Researcher: The target is the PilZ domain-containing protein from Hydrogenovibrio, and the binder is a nanobody.
Target sequence: MLFNNPSVHTERAARVRGQTVTVDAVLTEISISGVVVISPKRASIGTRVEVFFEIPAKGYFRELSTTGFVEHFHSADNGFLLGIRFEDVPDEIKDYIQDFIDYKERLHQLGKKTHHKPDNS
Starting nanobody: QVQLQESGGGLVAAGGSLRLSCAASGNFDSRFVFGWYRQAPGKERELVASIGVLGLAKYADSVKGRFTISRDNAKNTVYLAMASLKPEDTAVYYCAAGLLRIGGILLTNPSSYDYWGQGTQVTVSS

Structure prediction before any mutation:
């Protein structure tokens, strides 16, 4: 669960663009309401950011751009964990994110049935 | 308003190499994504390579392992390094750019690209 919605864990390239700084980050969790990233730089709660990431959705790899606000941050061994709640996400983008979540859930269920390594990507 | 100018095309022997450049000018935004397309006589325009805001590259199966797309955001320039060239690579090569806005972009769809260069001819002799 992320921001009261079903979420999946992943490890994908991301970029976070603030007003003065843009950093390369790692997307680690996604729901239709937000993301978690590992960032080399901290950000204050309430900071408005643009987030770029790529997911497979509806048959294609889709590069997506969303805006949101930092709601959580924590120090971690490899940077700063930022929880970013989306603002005003278009329905099309929610559909792409939901399709990615459904895909990852199908792979997880297949892994349970076949008793092979979990798919964390 | 973005203008794209390709360079580096020409005639090369099979097995040879070329490096195409695409200079972007005008109202440039760091959210631009780029693609290289090609069109041979009598064929439809096809994607060769694309590169997104994140620097992640995609390639057509026919060029994987031989071609490399890259971008230099400081110079507003995109490159296509082509190696082990074959006569089948003979085509006009087009640089394309699209703006990634709130929403998304499909790098493999030519309608995603708002700006196109004039093209540069690549001819690979047998």
């Amino acid at each position: 669960m992320l921001f009261n919605n079903p979420s999946v864990h992943t490890e994908r390239a991301a970029r976070v663009r603030g007003q003065t700084v843009t950093v390369d980050a790692v997307l680690t969790e996604i729901s239709i309401s937000g993301v978690v990233v590992i960032s080399p730089k901290r950000a204050s709660i309430g900071t408005r950011v643009e987030v770029f990431f790529e997911i497979p959705a509806k048959g294609y790899f889709r590069e997506l751009s969303t805006t949101g606000f930092v709601e959580h941050f924590h120090s971690a061994d490899n940077g700063f964990l930022l929880g970013i709640r989306f603002e005003d996400v278009p329905d099309e983008i929610k559909d792409y994110i939901q399709d990615f979540i459904d895909y990852k859930e199908r792979l997880h269920q297949l892994g349970k049935k076949t008793h092979h390594k979990p798919d964390n990507s | 308003q973005v203008q794209l100018q390709e360079s580096g095309g020409g005639l090369v022997a099979a097995g040879g190499s070329l490096r195409l450049s695409c200079a972007a000018s005008g109202n440039f935004d760091s959210r631009f994504v780029f693609g290289w397309y090609r069109q041979a006589p009598g064929k439809e325009r096809e994607l060769v390579a694309s590169i997104g805001v994140l620097g992640l590259a995609k390639y057509a199966d026919s060029v994987k392992g031989r071609f490399t797309i890259s971008r230099d955001n400081a110079k507003n320039t995109v490159y296509l390094a082509m190696a082990s060239l074959k006569p089948e690579d003979t085509a006009v090569y087009y640089c394309a750019a699209g703006l990634l806005r709130i929403g998304g972009i499909l790098l493999t769809n030519p309608s995603s690209y708002d700006y196109w260069g004039q093209g540069t001819q690549v001819t690979v002799s047998s």
Every structure and outcome discussed here is a computational prediction of binding; none has been measured in an assay.

Residues are counted straight along each chain. With the starting nanobody as the template, what does G103A do, in CDR3?

Modeller: It is inferior by the score, so the template stays as it is. Gly103 of the binder pairs backbone to backbone with the target's Ser65, on a strand. With Ala103 the model no longer settles on a reliable placement for this residue. Even a methyl group may be too much bulk here, though that is an inference.

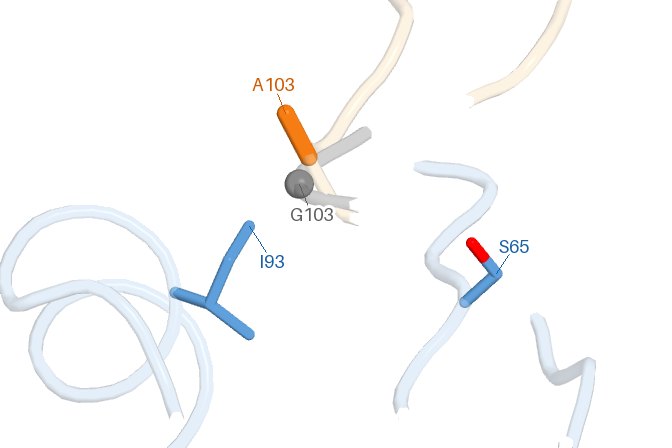
G103A, with the old side chain in gray, the new one in orange, and the target's Ser65 and Ile93 in blue. Here and below, any dashes link polar atoms that lie close in one sampled model; some don't hold up in repeat predictions, and the text doesn't count them.

Researcher: Next is R31K in CDR1, which keeps the positive charge but changes the group carrying it.

Modeller: It is predicted to be tolerated, with no real change, and the template is kept. Arg31 forms a salt bridge with the target's Glu50 and packs against Phe52, despite sitting near the like-charged Arg17. Lys31 keeps the salt bridge and the Phe52 contact, and also packs along Arg17. Retaining the charge probably explains the near-tie.

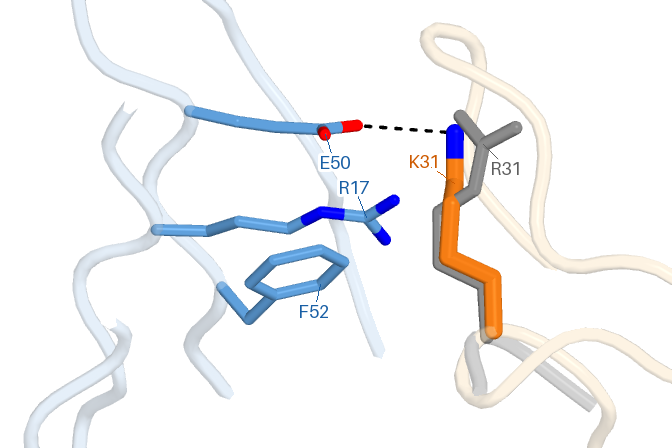
R31K beside the target's Arg17, Glu50 and Phe52.

Researcher: And G104T, which gives a bare CDR3 position a small side chain with a hydroxyl?

Modeller: This design is superior by the score and becomes the template. Gly104 makes only marginal contact with the target's Glu63, Leu64 and Ile93. The Thr104 side chain hydrogen-bonds to the backbone of Glu63 and packs on Leu64, Ile93 and Tyr96, bridging a strand and a helix. Neighbouring Ile102 also gains contact with Thr67. Threonine offers both a polar group and a methyl, which plausibly suits this mixed surface.

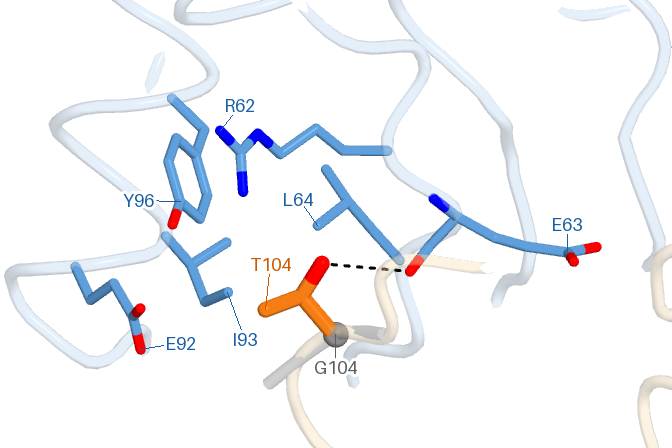
G104T, with the target's Arg62, Glu63, Leu64, Glu92, Ile93 and Tyr96 drawn.

Researcher: On that template, I105V trims one CDR3 side chain by a single carbon. Does it matter?

Modeller: Yes, it is inferior by the score, and the G104T design remains the template. Both Ile105 and Val105 pair backbone to backbone with the target's Glu63, so that bond is not what separates them. The one listed loss is elsewhere: the binder's Val53 no longer packs on Arg15. The smaller side chain may fill its surroundings less well, but the contacts don't settle it.

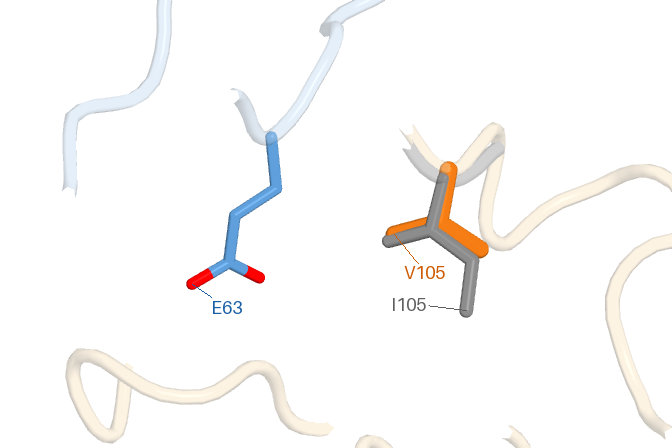
I105V near the target's Glu63.

Researcher: What about L100Y, an aromatic ring in place of a CDR3 leucine?

Modeller: It is predicted to be strongly damaging, so the template is unchanged. Leu100 packs on the target's Phe52, Glu63 and Ser65. Tyr100 has no dependable modelled position. A likely reason is size: the ring is bulkier than leucine and may not fit the same space.

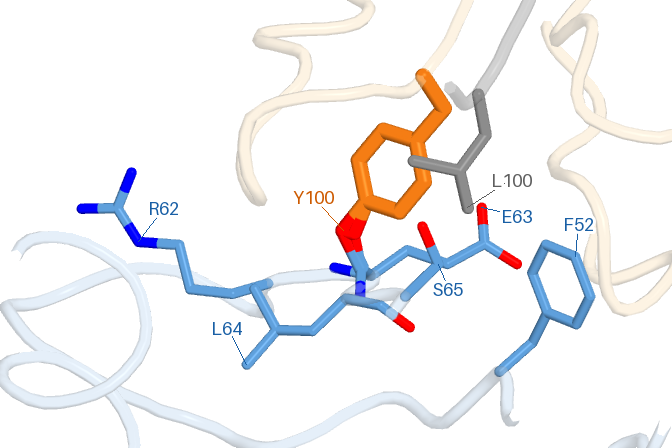
L100Y, with the target's Phe52, Arg62, Glu63, Leu64 and Ser65.

Researcher: Then L54R in CDR2, a long charged side chain replacing a greasy one.

Modeller: That is far inferior by the score, and the template stands. Leu54 lies against the target's Ala13, Ala14, Arg15, Phe52 and Phe53, while its backbone hydrogen-bonds to Glu63. For Arg54 the prediction gives no trustworthy arrangement. A charged group probably suits this largely nonpolar patch poorly.

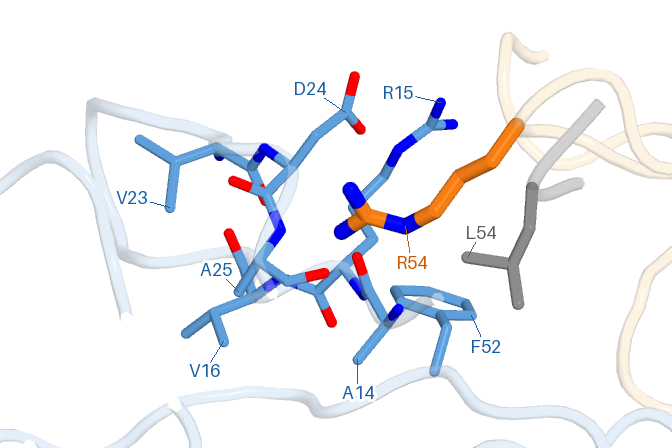
L54R laid onto the template's pose, with the target's Ala14, Arg15, Val16, Val23, Asp24, Ala25 and Phe52.

Researcher: D29E in CDR1 keeps the negative charge and lengthens the side chain. How does it fare?

Modeller: It is superior by the score and becomes the template, now carrying D29E and G104T. The contacts don't explain the gain. Asp29 is modelled in a salt bridge with the target's Arg17 in the starting nanobody, but in the G104T template it is only marginally in reach. Glu29 has no lasting contact at all, and a few packing contacts disappear elsewhere: Arg31 with Arg17, Val53 with Arg15, and Ile102 with Thr66.

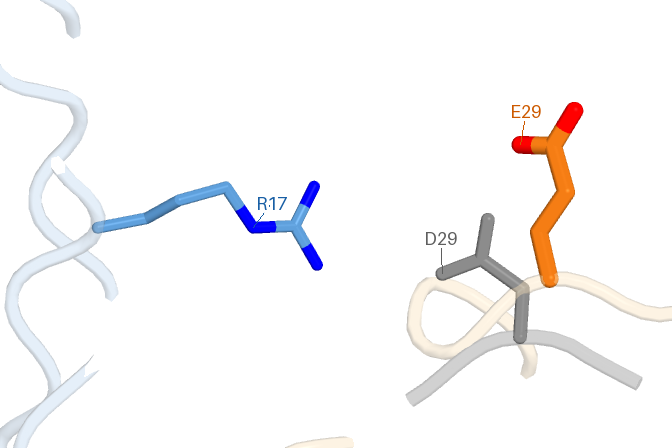
D29E and the target's Arg17.

Researcher: I102P puts a proline into CDR3. What follows?

Modeller: A large drop: the substitution is predicted to be damaging, and the template stays. Ile102 packs on the target's Glu50 in this template. Pro102 has no reliable predicted placement. Proline's rigid ring restricts the backbone, which may disturb a loop whose neighbours pair with the target through their own backbones.

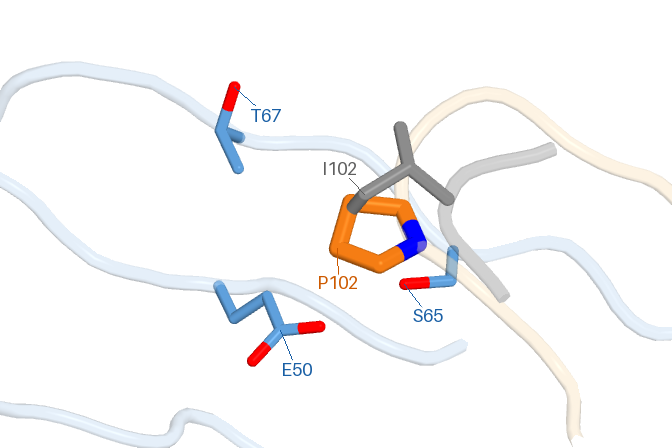
I102P, with the target's Glu50, Ser65 and Thr67 drawn.

Researcher: Back to CDR2 with L54A, which stays nonpolar but is much smaller.

Modeller: It is inferior by the score, so the template holds. Ala54 still touches the target's Ala13 and Ala14, but loses Arg15, Phe52, Phe53 and the backbone hydrogen bond to Glu63. Other residues shift: Arg31 gains Arg17, Val33 gains Glu63 and Val53 gains Arg15, while Ile102 loses Glu50 and Thr104 loses Ile93. Being nonpolar is apparently not enough; leucine's size seems to count as well.

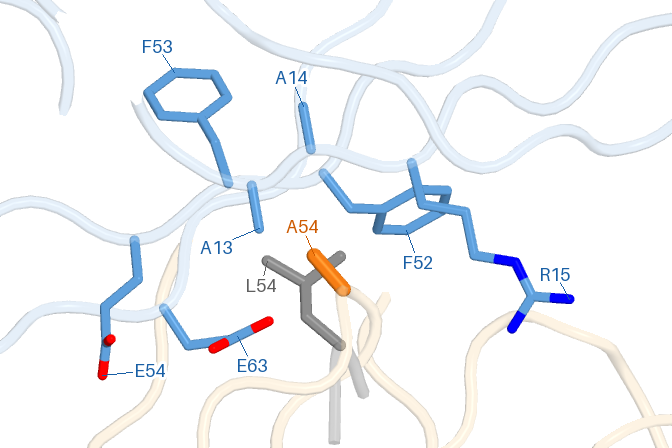
L54A, with the target's Ala13, Ala14, Arg15, Phe52, Phe53, Glu54 and Glu63.

Researcher: Now G103R, a far larger side chain at the CDR3 glycine.

Modeller: It is inferior by the score, and the template is retained. Arg103 keeps the backbone pairing with the target's Ser65, and Ile102 gains backbone bonding to Ser65 plus packing on Thr67. Against that, Leu54 loses its backbone hydrogen bond to Glu63, and Ile102 leaves Glu50. The added bulk may shift the surrounding contacts even though the local bond survives.

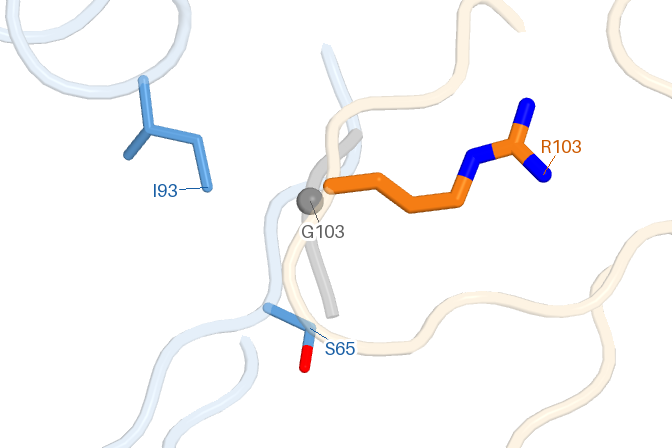
G103R beside the target's Ser65 and Ile93.

Researcher: R31K comes up again, this time on the template with D29E and G104T. Same answer as before?

Modeller: No, here it is far inferior by the score, and Arg31 stays. The contacts give no reason: Lys31 keeps the salt bridge with the target's Glu50, remains close to Arg17, and even packs on Phe52. The useful point is that a substitution's predicted effect can depend on the rest of the design.

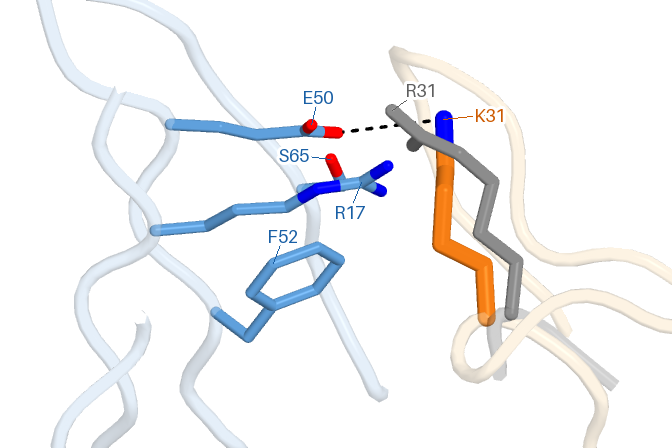
R31K in the newer template, with the target's Arg17, Glu50, Phe52 and Ser65.

Researcher: K58S in CDR2 swaps a long charged side chain for a short neutral one. What is the outcome?

Modeller: It is predicted to be strongly damaging, and the template keeps its lysine. Lys58 forms a salt bridge with the target's Glu54 and packs on Phe61; Ser58 holds neither. Ile102 gains Thr67 and Leu107 gains Glu63, but Leu54 loses its backbone hydrogen bond to Glu63. Losing the positive charge opposite Glu54 is a plausible main cost.

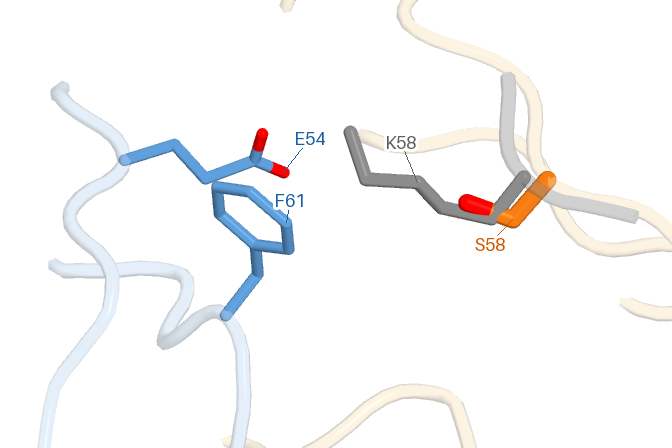
K58S, with the target's Glu54 and Phe61.

Researcher: Does K58Q, which is neutral but longer than serine, behave differently?

Modeller: Hardly: it too is far inferior by the score, and the template is unchanged. Gln58 just grazes the target's Phe61 and has no salt bridge with Glu54. The Leu54 backbone bond to Glu63 is lost again. Restoring length without charge doesn't rescue the design, which fits the idea that the charge matters.

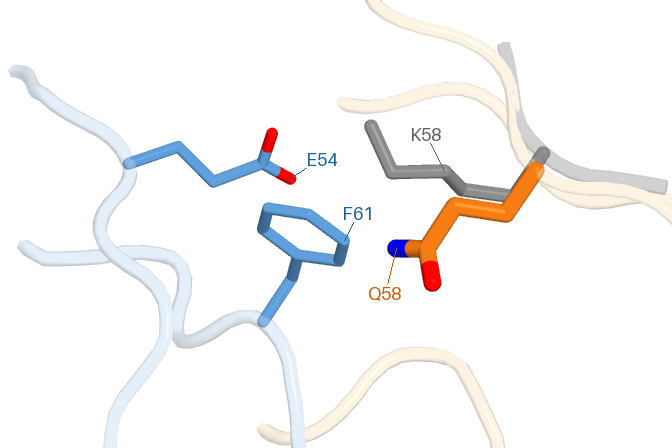
K58Q, with the target's Glu54 and Phe61.

Researcher: G103S adds only a small polar side chain in CDR3. And the result?

Modeller: It is predicted to be damaging, by a wide margin, so Gly103 remains in the template. The glycine's backbone pairing with the target's Ser65 is not recovered with any confidence for Ser103. As with alanine and arginine, a side chain at this position seems unwelcome, though the contacts don't show why serine falls so far.

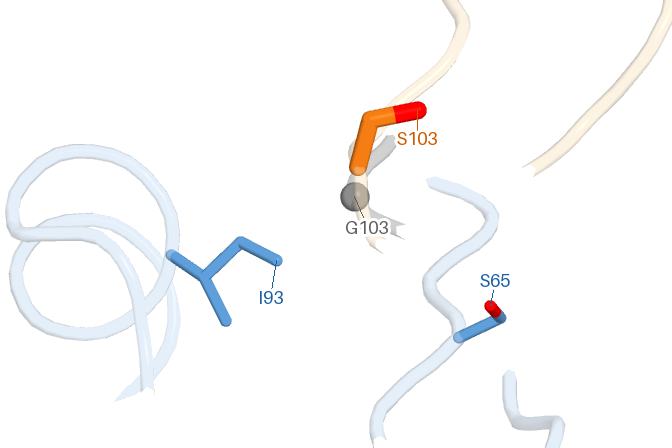
G103S near the target's Ser65 and Ile93.

Researcher: L54E places a negative charge at the CDR2 leucine, with the target's Arg15 close by. Does that help?

Modeller: No, it is far inferior by the score, and the template stays. Leu54's packing on the target's Ala13, Ala14, Phe52 and Phe53 has no confident replacement in the Glu54 model. One nearby arginine apparently doesn't compensate for putting a charge against mostly nonpolar neighbours.

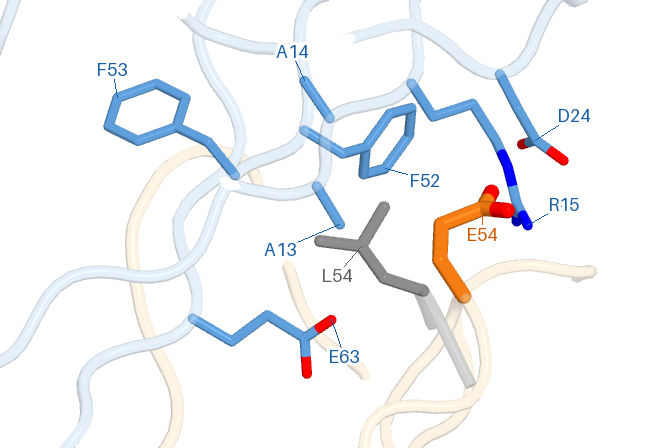
L54E laid onto the template's pose, with the target's Ala13, Ala14, Arg15, Asp24, Phe52, Phe53 and Glu63.

Researcher: S30D brings a negative charge into CDR1. How does it rank?

Modeller: It is superior by the score and becomes the template, joining D29E and G104T. Ser30 is only marginally in contact with the target's Arg17. Asp30 lies at the edge of Arg15, Arg17 and Thr22, still without a firm contact. A negative charge near two arginines is favourable in principle, so general electrostatic attraction may contribute.

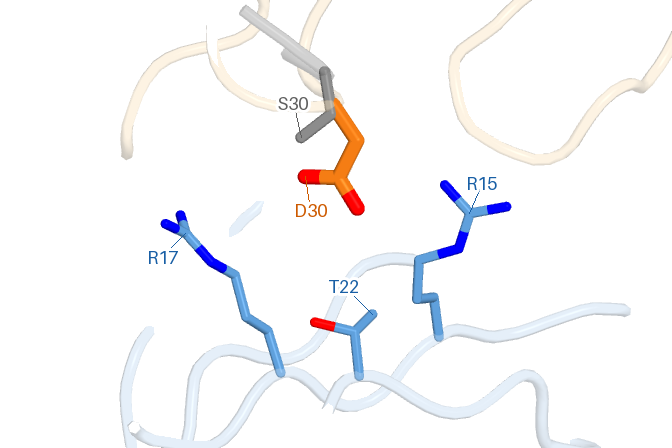
S30D, with the target's Arg15, Arg17 and Thr22.

Researcher: On this template, G52N gives a CDR2 glycine a polar side chain. Is that an improvement?

Modeller: It is far inferior by the score, so the template keeps Gly52. Asn52 does gain a hydrogen bond to the target's Glu54 and packing on Glu63, where Gly52 makes little contact. Yet Leu54 loses its backbone bond to Glu63, Leu56 its packing on Glu54, and Thr104 its side-chain bond to the Glu63 backbone. The added bulk may displace more than it contributes, despite new contacts from Arg31, Thr104 and Ile105.

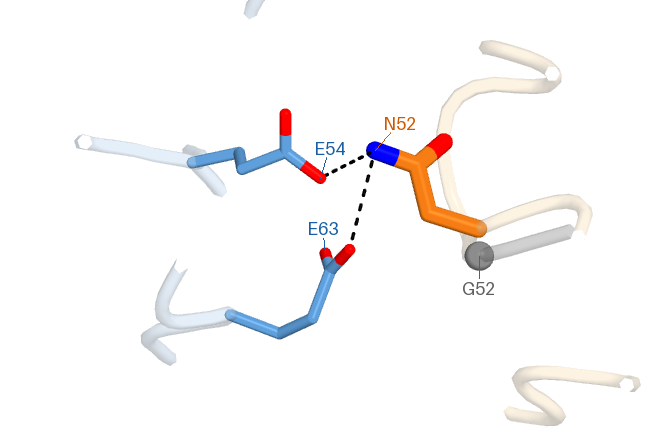
G52N, with the target's Glu54 and Glu63.

Researcher: And L54E once more, now that S30D is in the template?

Modeller: It is again predicted to be strongly damaging, and the template stands. The Leu54 contacts are the same as before, and Glu54 again has no dependable placement. The extra acid in CDR1 doesn't change the verdict: a charge still appears unsuited to this nonpolar patch.

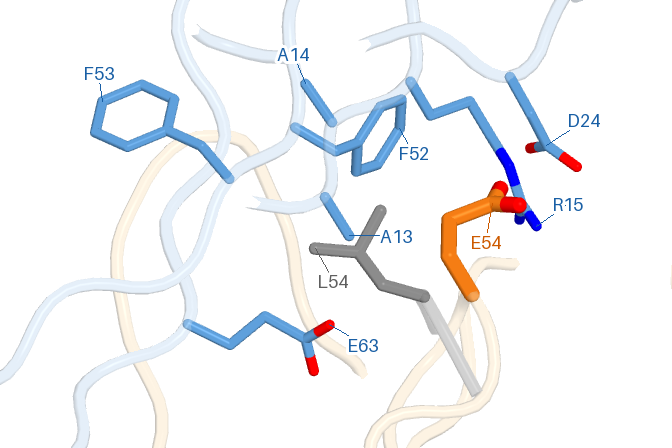
L54E laid onto the S30D template's pose, with the target's Ala13, Ala14, Arg15, Asp24, Phe52, Phe53 and Glu63.

Researcher: Which design is best overall, then?

Modeller: The one combining D29E, S30D and G104T. It is far superior to the starting nanobody by the score, and its interface is predicted with confidence.
Best design: QVQLQESGGGLVAAGGSLRLSCAASGNFEDRFVFGWYRQAPGKERELVASIGVLGLAKYADSVKGRFTISRDNAKNTVYLAMASLKPEDTAVYYCAAGLLRIGTILLTNPSSYDYWGQGTQVTVSS

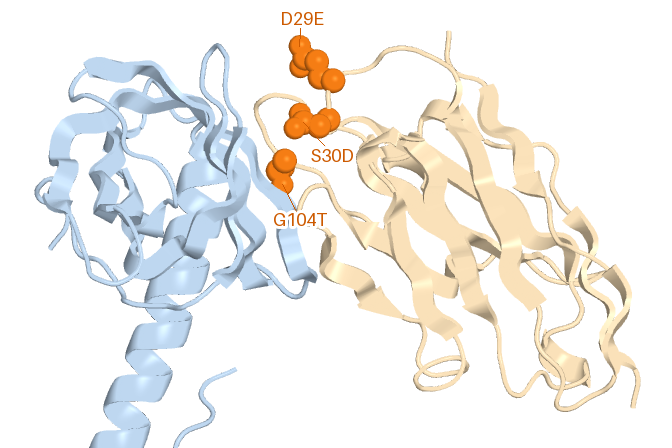
The whole complex, target in pale blue and binder in pale orange, with the side chains that differ from the start as orange spheres.

Researcher: What do the predictions say this target wants from a binder?

Modeller: They favor a leucine at 54, against the target's Ala13, Ala14, Phe52 and Phe53: alanine is inferior, and either charge is far worse. They favor a lysine at 58, facing Glu54, since both neutral replacements fail. Arg31 is best kept; lysine preserves its salt bridge with Glu50 but is tolerated in only one of two templates.

In CDR3, Gly103 should stay bare beside Ser65, and Thr104 suits the surface formed by Glu63, Leu64, Ile93 and Tyr96. Leu100, Ile102 and Ile105 are best left alone, although only one replacement was tried at each. The same caution applies to Gly52, where new contacts come at the expense of others.

Acids at 29 and 30 are predicted to be advantageous near Arg15 and Arg17, but without firm contacts the reason remains open. Val53, Leu56 and Leu106 also touch the target, yet no substitution tests them. Overall, the predictions favor preserving the nonpolar packing, the matched charges and the backbone pairing, and avoiding bulk at the glycines that sit close to the target's strands, with Gly104 the exception.